Substitutions in a minibinder against an Rrf2 family transcriptional regulator

Target, an Rrf2 family transcriptional regulator from Actinomycetes (possibly one domain of the protein): MASPQSTQFAVAVHVLTYLAGAGAGPGSQPGRLVGATELAASTQVTAVHVRRVLAPLREAGLLASTPGAHGGWRLLVDPADIRLDTVWRLVRGEEPVLAIHLPSPRCPVGRSIQDGLTQVDAEVARATEATLARTTVADLVPR

Starting binder, 72 residues: QLTIYEEYQDDDIYFDVGEKDGRVYVYLEKDGEEEEFDYKHATPEQLARFSPAQLRELRARVRRIERRIAAQ

The two are predicted to dock like this:
């Protein structure tokens, strides 16, 4: 079952790749702006959801938005310089990869599980990032 | 080019409010539709697109934008 972070990650990568392929990148002069409605049609999620997914990417400087009816989104960074692990970290934020409950701190097993699963989660995150670091947005743009 | 604007989003709507040629414009996205209107001439139908809470957010932003325009 895909986690919410995995779904948000996939939508984020889709949008970045769409912008790159649509001529909305830094090497496209005059650069195209792509609206949230067009991005929603491509990703088949709502425009509100698209904007939510893009917020941390905008804050990180990967893309920018222009307000108004003639506004839209464009990439600020060359797609060849956008690695998928970077996108993963931005979308995930501080969330763990594994959902870890809050066990009783008065229970020795509870303390051991919390510590152990926190360490396992860190290892899973590192492995995921190592795998994702081998792919850039540019690698995903259709030929 | 808009140099004075604010935006708002919740689970239901996105809008931005900005100055253009001395006027305050509202751009909104809701239910897969887009619309832009001059706030001063907003119709009842256009304002009905906003919940009471969203209207409060809209009016607060409009007030701030108008103050910033007046300060220039």
């Amino acid at each position: 079952m895909a986690s919410p972070q995995s779904t948000q990650f996939a939508v984020a990568v889709h949008v970045l790749t769409y912008l790159a392929g649509a001529g909305a990148g830094p090497g496209s002069q005059p650069g195209r702006l792509v609206g949230a409605t067009e991005l929603a049609a491509s990703t088949q999620v709502t425009a509100v959801h698209v904007r939510r997914v893009l917020a941390p990417l905008r804050e990180a400087g990967l893309l920018a938005s222009t307000p108004g009816a003639h506004g839209g989104w464009r990439l600020l960074v060359d797609p060849a310089d956008i690695r998928l692990d970077t996108v993963w970290r931005l979308v995930r934020g501080e969330e763990p990869v594994l959902a870890i409950h809050l066990p009783s701190p008065r229970c020795p097993v509870g303390r051991s599980i919390q510590d152990g699963l926190t360490q396992v989660d860190a290892e899973v995150a590192r492995a995921t990032e190592a795998t994702l670091a081998r792919t850039t947005v540019a690698d995903l743009v259709p030929r | 080019q808009l140099t004075i604007y604010e935006e708002y989003q919740d689970d239901d709507i996105y809008f931005d409010v900005g100055e253009k040629d001395g006027r305050v414009y509202v751009y909104l996205e809701k239910d897969g539709e887009e619309e832009e209107f001059d706030y001063k001439h907003a119709t009842p139908e256009q304002l009905a697109r906003f919940s009471p809470a969203q209207l409060r957010e809209l009016r607060a932003r409009v007030r701030r934008i108008e103050r910033r325009i007046a300060a220039q």

The site comprised target residues A36, T37, A47, V48, R51, R52 and R58, all in helices, and a loop formed by P67, G68 and A69. Every structure and binding effect described here was predicted by a model, and none is an experimental finding.

The starting binder faced this site with four β-strands and nearby loops. Its E7, D11 and E29 formed salt bridges with target R58, R52 and R51, respectively, while its Q9, Y14 and E34 touched the helices around V48, R51 and T37. Binder L2, Y5, D16, Y27 and E36 met the target loop. Each candidate was built on and compared with the reference, meaning the best design up to that point.

Candidate 1. L2E and D11S were made together, both in binder loops. L2 had rested on target P67, and D11 had paired with target R52. Binding after the two substitutions was predicted to be worse than that of the reference. E2 kept no stable contact, and S11 only grazed target V48 and R52. Losing either a nonpolar contact or a charge pair could have been responsible, and neither substitution was carried forward.

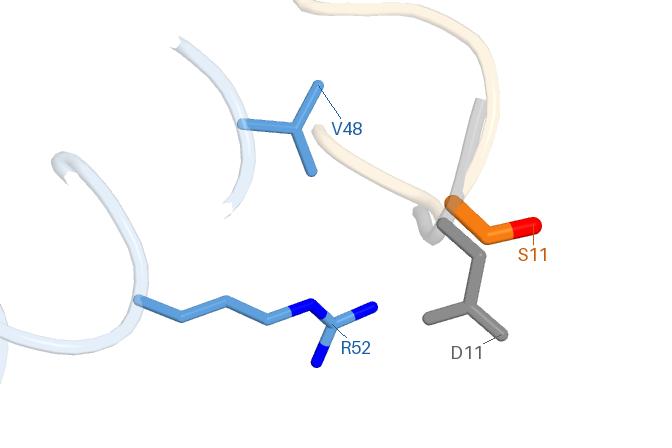
D11S beside target V48 and R52, with the old side chain in gray, the new one in orange and target residues in blue. Only one of the repeated predictions is pictured each time, with dashes for its possible hydrogen bonds; the text follows the consensus of the predictions, so the two can differ.

Candidate 2. Y27N altered the third strand, where the tyrosine had lain against target G68 and A69. Once it was made, the predicted interaction was severely undermined. The model could no longer place the binder with confidence. Glycine and alanine leave the loop backbone exposed, and a broad ring probably covered it in a way that a short amide could not. Y27 stayed.

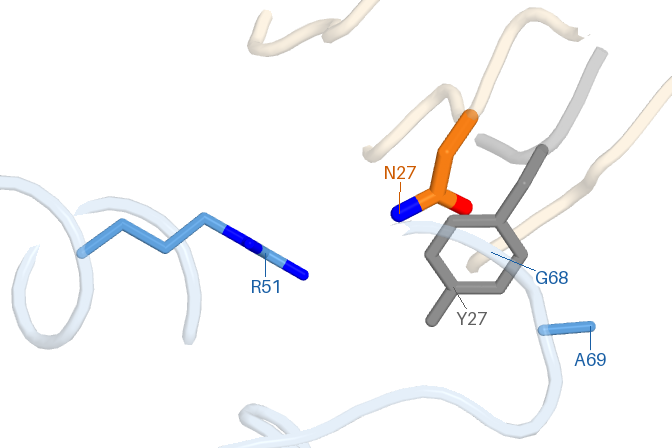
Y27N with target R51, G68 and A69.

Candidate 3. E7R reversed a charge in the first strand, where E7 had formed a salt bridge with target R58. Its effect was to reduce predicted binding sharply. No reliable bound arrangement emerged. The likely reason was that an attraction had become a repulsion between two arginines, at a site already rich in positive charge. E7 was retained.

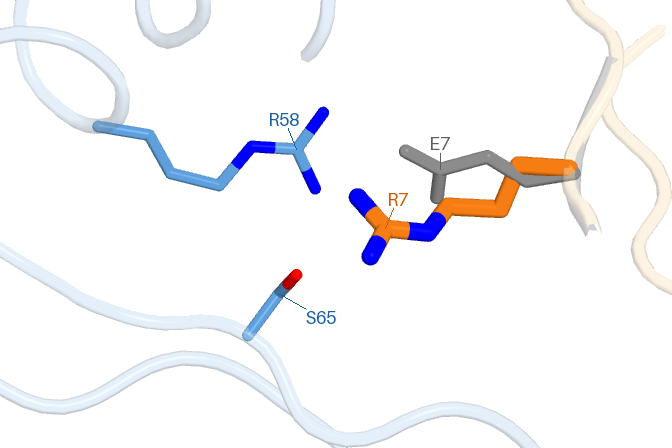
E7R near target R58 and S65, with the variant laid onto the earlier design's pose.

Candidate 4. Y14A trimmed a second-strand residue that had leaned on target R51. Predicted affinity after the substitution was greatly reduced. The binder's position became uncertain. An aromatic ring can support the long chain and flat guanidinium group of arginine, and a methyl group presumably left R51 without that support. The reference kept Y14.

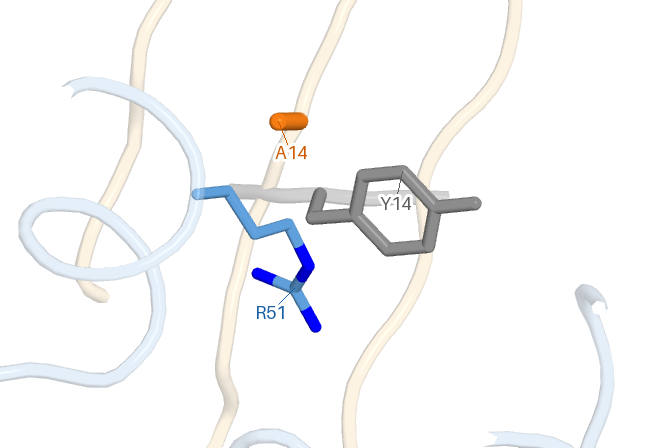
Y14A next to target R51.

Candidate 5. Y5P replaced a first-strand tyrosine that had sat against target P67. The substitution weakened modelled affinity drastically. The complex could not be modelled convincingly. Proline removed the ring and also the backbone NH used in strand pairing, so the cause may have been lost contact, a distorted sheet or both. It was discarded.

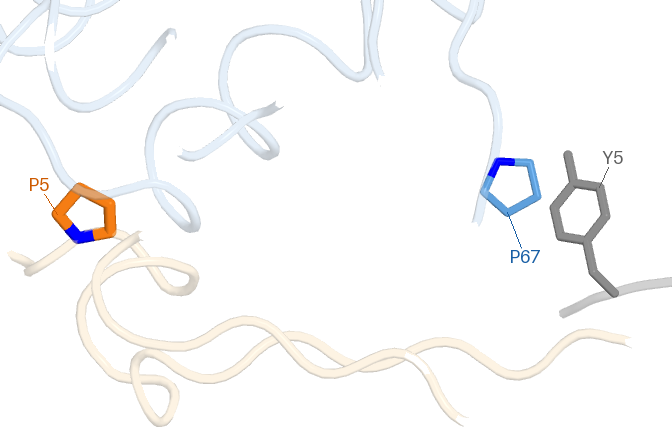
Y5P at target P67, with the variant laid onto the earlier design's pose.

Candidate 6. Y5W exchanged the same tyrosine, with its contact to target P67, for tryptophan. Predicted binding was better than that of the reference. W5 still rested on P67, so the partner had not changed. Proline stacks well on aromatic faces, and the larger indole probably covered it more fully while remaining compatible with a strand. This candidate became the reference.

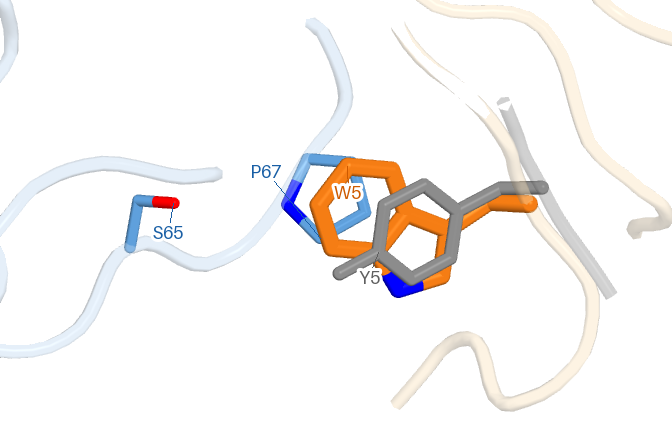
Y5W with target S65 and P67.

Candidate 7. L2R put a positive residue in place of the loop leucine that touched target P67. With it, the modelled interaction was preserved at about the reference level. R2 also lay against P67, plausibly through the nonpolar part of its side chain. A contact that binder Y25 had made with target G68 in the reference disappeared at no evident cost. L2R was not adopted.

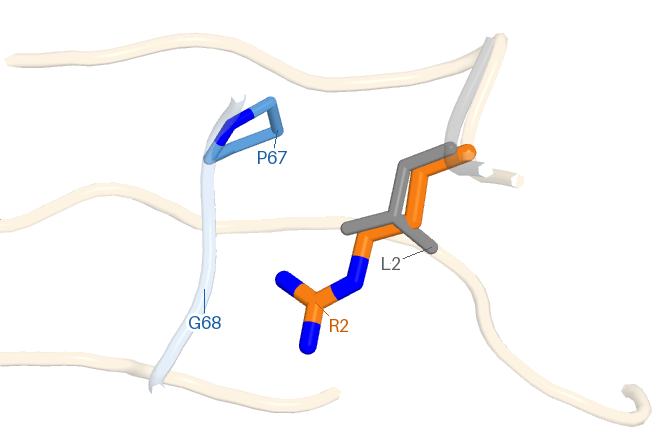
L2R near target P67 and G68.

Candidate 8. E36R changed a fourth-strand glutamate that had both touched target A69 and hydrogen-bonded to its backbone. The predicted effect was to reduce binding. R36 still touched A69, but the hydrogen bond was gone, as was the contact between binder Y25 and target G68. A carboxylate can accept a hydrogen bond from a backbone NH and arginine cannot, which likely mattered, perhaps along with the added positive charge. E36 remained.

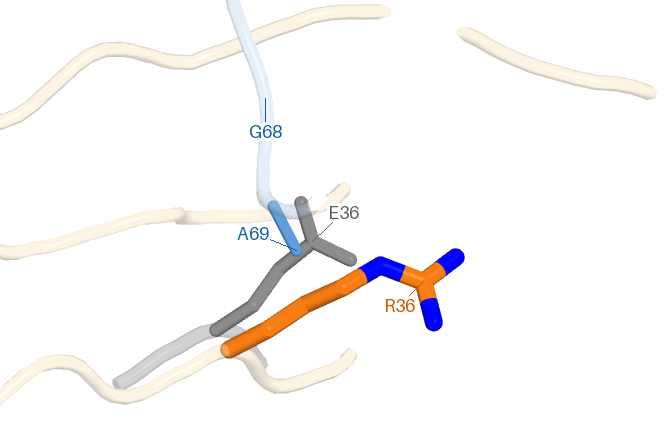
E36R beside target G68 and A69.

Candidate 9. L2F offered an aromatic ring in place of the leucine on target P67. Computed affinity afterwards was essentially unchanged. F2 reached both P67 and G68, while binder Y25 lost its contact with G68. Together with L2R, this suggested a tolerant position where extra contact brought no net gain. The reference kept L2.

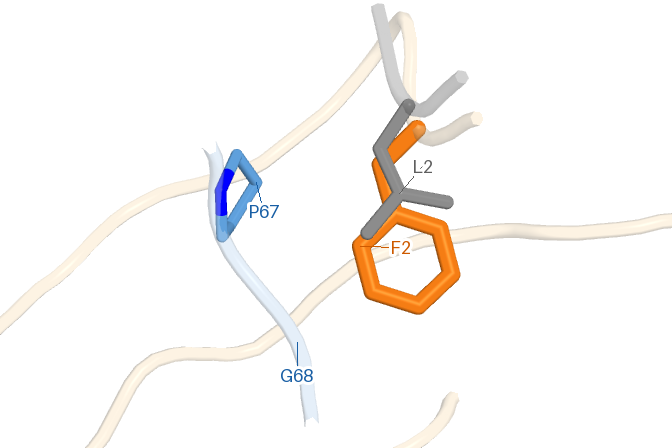
L2F near target P67 and G68.

Candidate 10. Y14F removed the hydroxyl from the ring that lay on target R51. This weakened predicted affinity. F14 stayed against R51, and binder Y25 again lost target G68, a loss also seen in candidates that had held level. The contacts therefore gave no clear explanation. Since alanine had cost more, the ring probably supplied much of the benefit, with the hydroxyl adding some polar contribution. Y14 was kept.

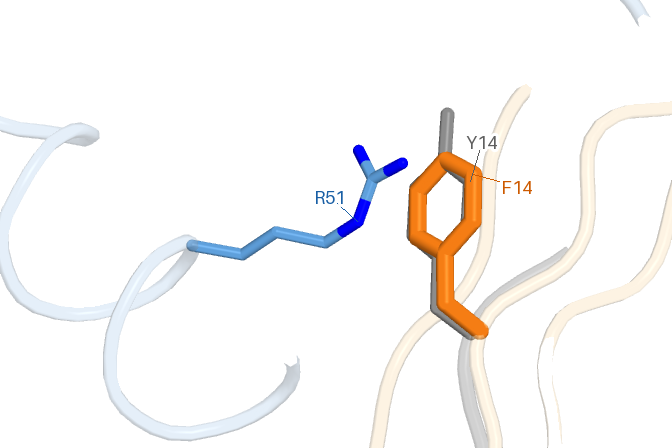
Y14F next to target R51.

Candidate 11. Y27A and E34T were combined. Y27 had covered target G68 and A69, and E34, in the fourth strand, had hydrogen-bonded to target T37. Binding after the pair was predicted to be far worse than that of the reference. No dependable placement of the binder was found. Given Y27N, removal of the ring could have been enough, but the share owed to E34T remained unknown. Both were dropped.

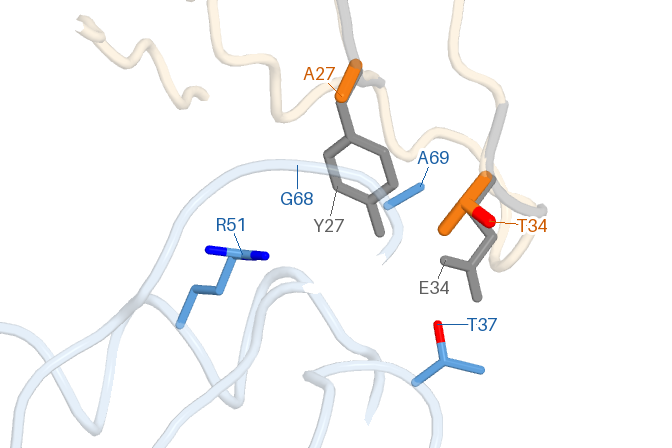
Y27A and E34T with target T37, R51, G68 and A69, the variant laid onto the earlier design's pose.

Candidate 12. D10E lengthened an acidic loop residue that had only brushed target V48 and R52. Once it was made, the computed interaction was undermined. E10 was just as peripheral, and the only other change was the familiar loss of binder Y25 from target G68. The contacts did not account for the result, although aspartate may have suited the loop's shape better. D10 stayed.

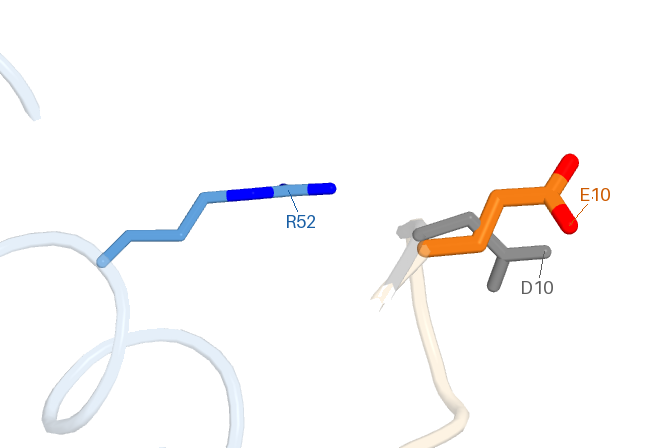
D10E near target R52.

Candidate 13. D16F replaced a second-strand aspartate that had touched target P67 and hydrogen-bonded to the backbone of G68. What it did was cut predicted binding steeply. The model settled on no trustworthy complex. Phenylalanine could not make the hydrogen bond, and its bulk may have crowded the loop. Aromatic rings thus did not seem to suit every position around P67, and D16 was retained.

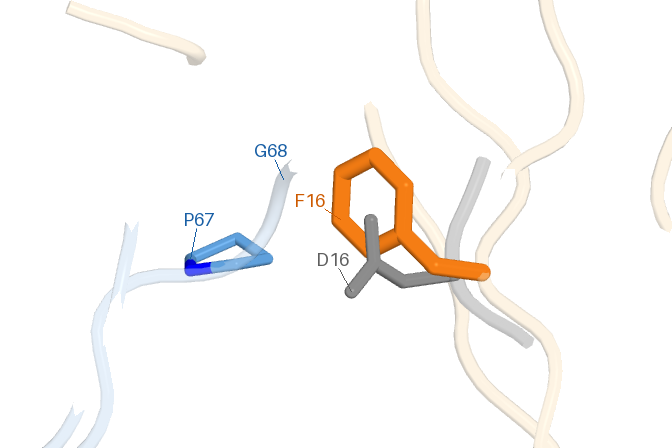
D16F beside target P67 and G68.

Candidate 14. Q9L altered a first-strand glutamine that had hydrogen-bonded to the backbone of target V48 and pressed against R51. Predicted affinity after the substitution was improved. L9 gave up the hydrogen bond and nestled among V48, R51 and R52. Elsewhere, binder E34 came to rest on target T37, and binder Y25 left G68. The valine and the arginine stems probably formed a nonpolar patch where burying leucine was worth more than the polar bond. This candidate, carrying Y5W and Q9L, became the reference.

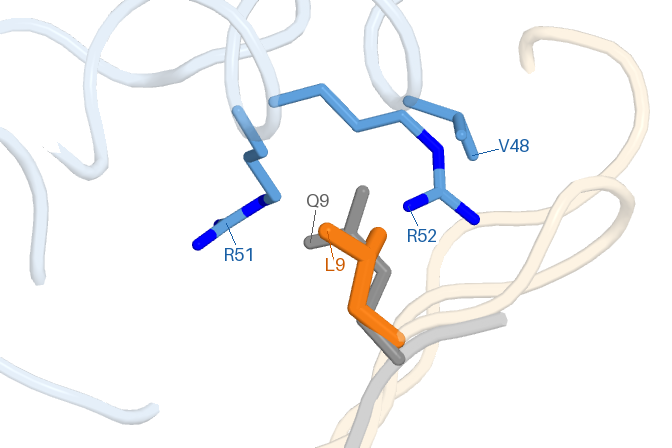
Q9L with target V48, R51 and R52.

Candidate 15. D16E added a methylene to the aspartate that met target P67 and the G68 backbone. It weakened modelled affinity. E16 kept both interactions, and binder Y14 even gained a hydrogen bond to target R51, so the contacts alone did not explain the decline. The longer, more flexible chain may have held the same bond less comfortably. Taken with D16F, this pointed to a need for a short hydrogen-bond acceptor, and D16 remained.

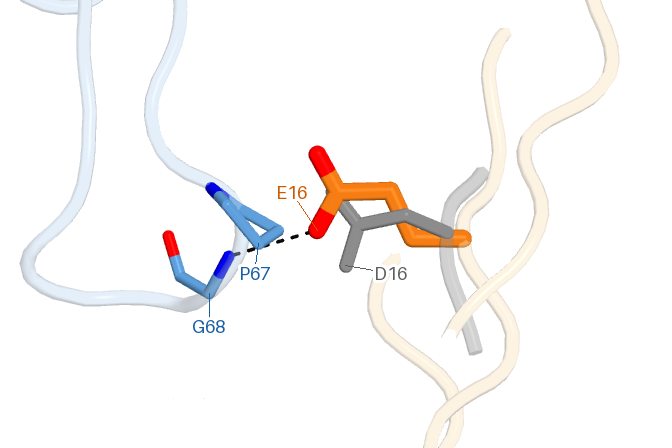
D16E beside target P67 and G68.

Candidate 16. E29D shortened the third-strand glutamate that formed a salt bridge with target R51. Predicted binding was worse than that of the reference. D29 still paired with R51, while binder E34 no longer rested on target T37. The shorter side chain may have reached the arginine with poorer geometry or drawn the sheet slightly out of place. E29 was kept.

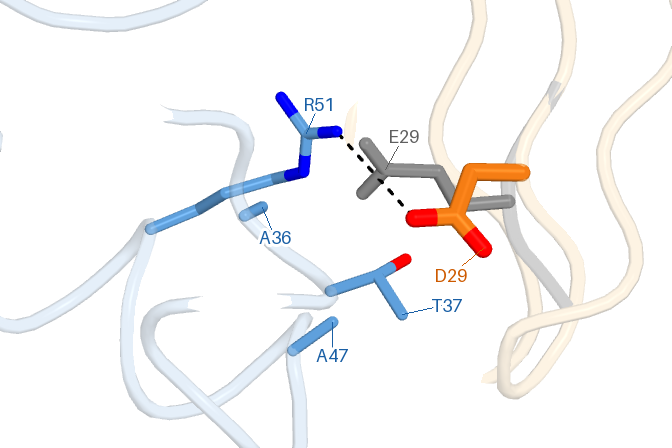
E29D with target A36, T37, A47 and R51.

Candidate 17. L2Y and Y14W enlarged the loop residue on target P67 and the second-strand residue on target R51. Once both were made, the predicted interaction was badly undermined. Y2 touched P67 and G68, and W14 remained on R51, but binder E36 lost its hydrogen bond to target A69 and binder E34 came away from T37. A bulkier ring may have shifted the sheet. The earlier tolerance at position 2 made Y14W the likelier cause, though it was never tested alone. Neither was adopted.

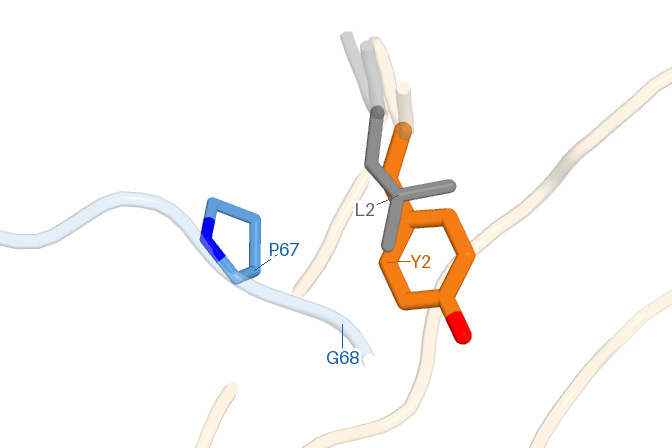
L2Y near target P67 and G68.

Candidate 18. Q1S and D12E changed the binder's first residue, which had skimmed target T66, and a loop residue that had skimmed target V48. Their joint effect was to boost predicted binding. S1 made no lasting contact, E12 remained at the fringe of V48, and binder E34 ceased to rest on target T37. These contacts did not explain the gain, and neither substitution could be credited separately. Both were carried forward.

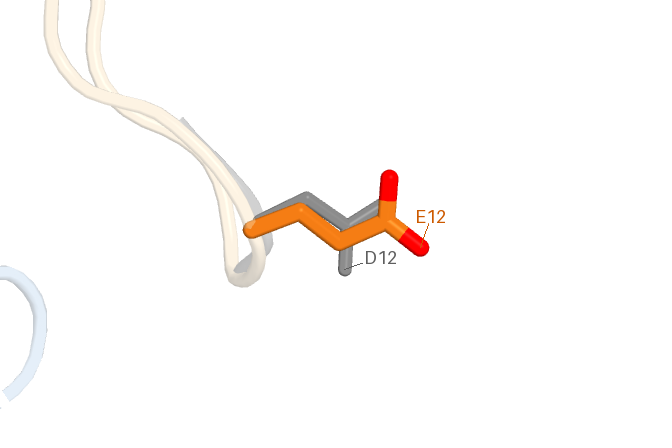
D12E, with no target residue close enough to be drawn.

Candidate 18 was the best design overall, differing from the start by Q1S, Y5W, Q9L and D12E. Its interface was modelled with confidence, and it was predicted to bind far better than the starting binder.

Final binder: SLTIWEEYLDDEIYFDVGEKDGRVYVYLEKDGEEEEFDYKHATPEQLARFSPAQLRELRARVRRIERRIAAQ

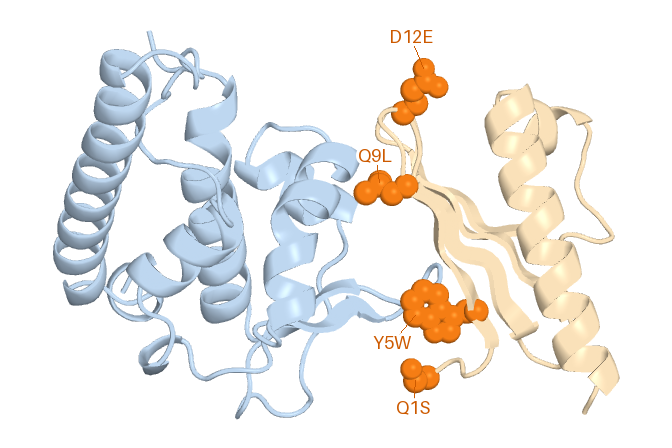
The whole final complex, with the target in pale blue, the binder in pale orange and the side chains that differ from the start as orange spheres.

At the target's P67–A69 loop, the predictions favored aromatic cover combined with well-placed hydrogen-bond acceptors. That meant tryptophan at binder position 5 on P67, tyrosine at 27 over G68 and A69, a short aspartate at 16 for the G68 backbone, and glutamate at 36 for the A69 backbone. On the helices, they favored leucine at binder position 9 among V48, R51 and R52, tyrosine at 14 against R51, and acidic partners for the arginines: E7 for R58, E29 for R51 and, less certainly, D11 for R52. Binder position 2 accepted leucine, arginine or phenylalanine, and the contacts of binder Y25 and E34 appeared dispensable. Serine at 1 and glutamate at 12 were favored only as a pair.

The predictions disfavored arginine at binder positions 7 and 36, proline at 5, a bulky ring at 16, small side chains at 14 and 27, and probably tryptophan at 14. Even conservative changes, namely Y14F and the exchanges between aspartate and glutamate at 10, 16 and 29, lowered predicted binding, so keeping a charge or a contact was not enough to make a substitution safe.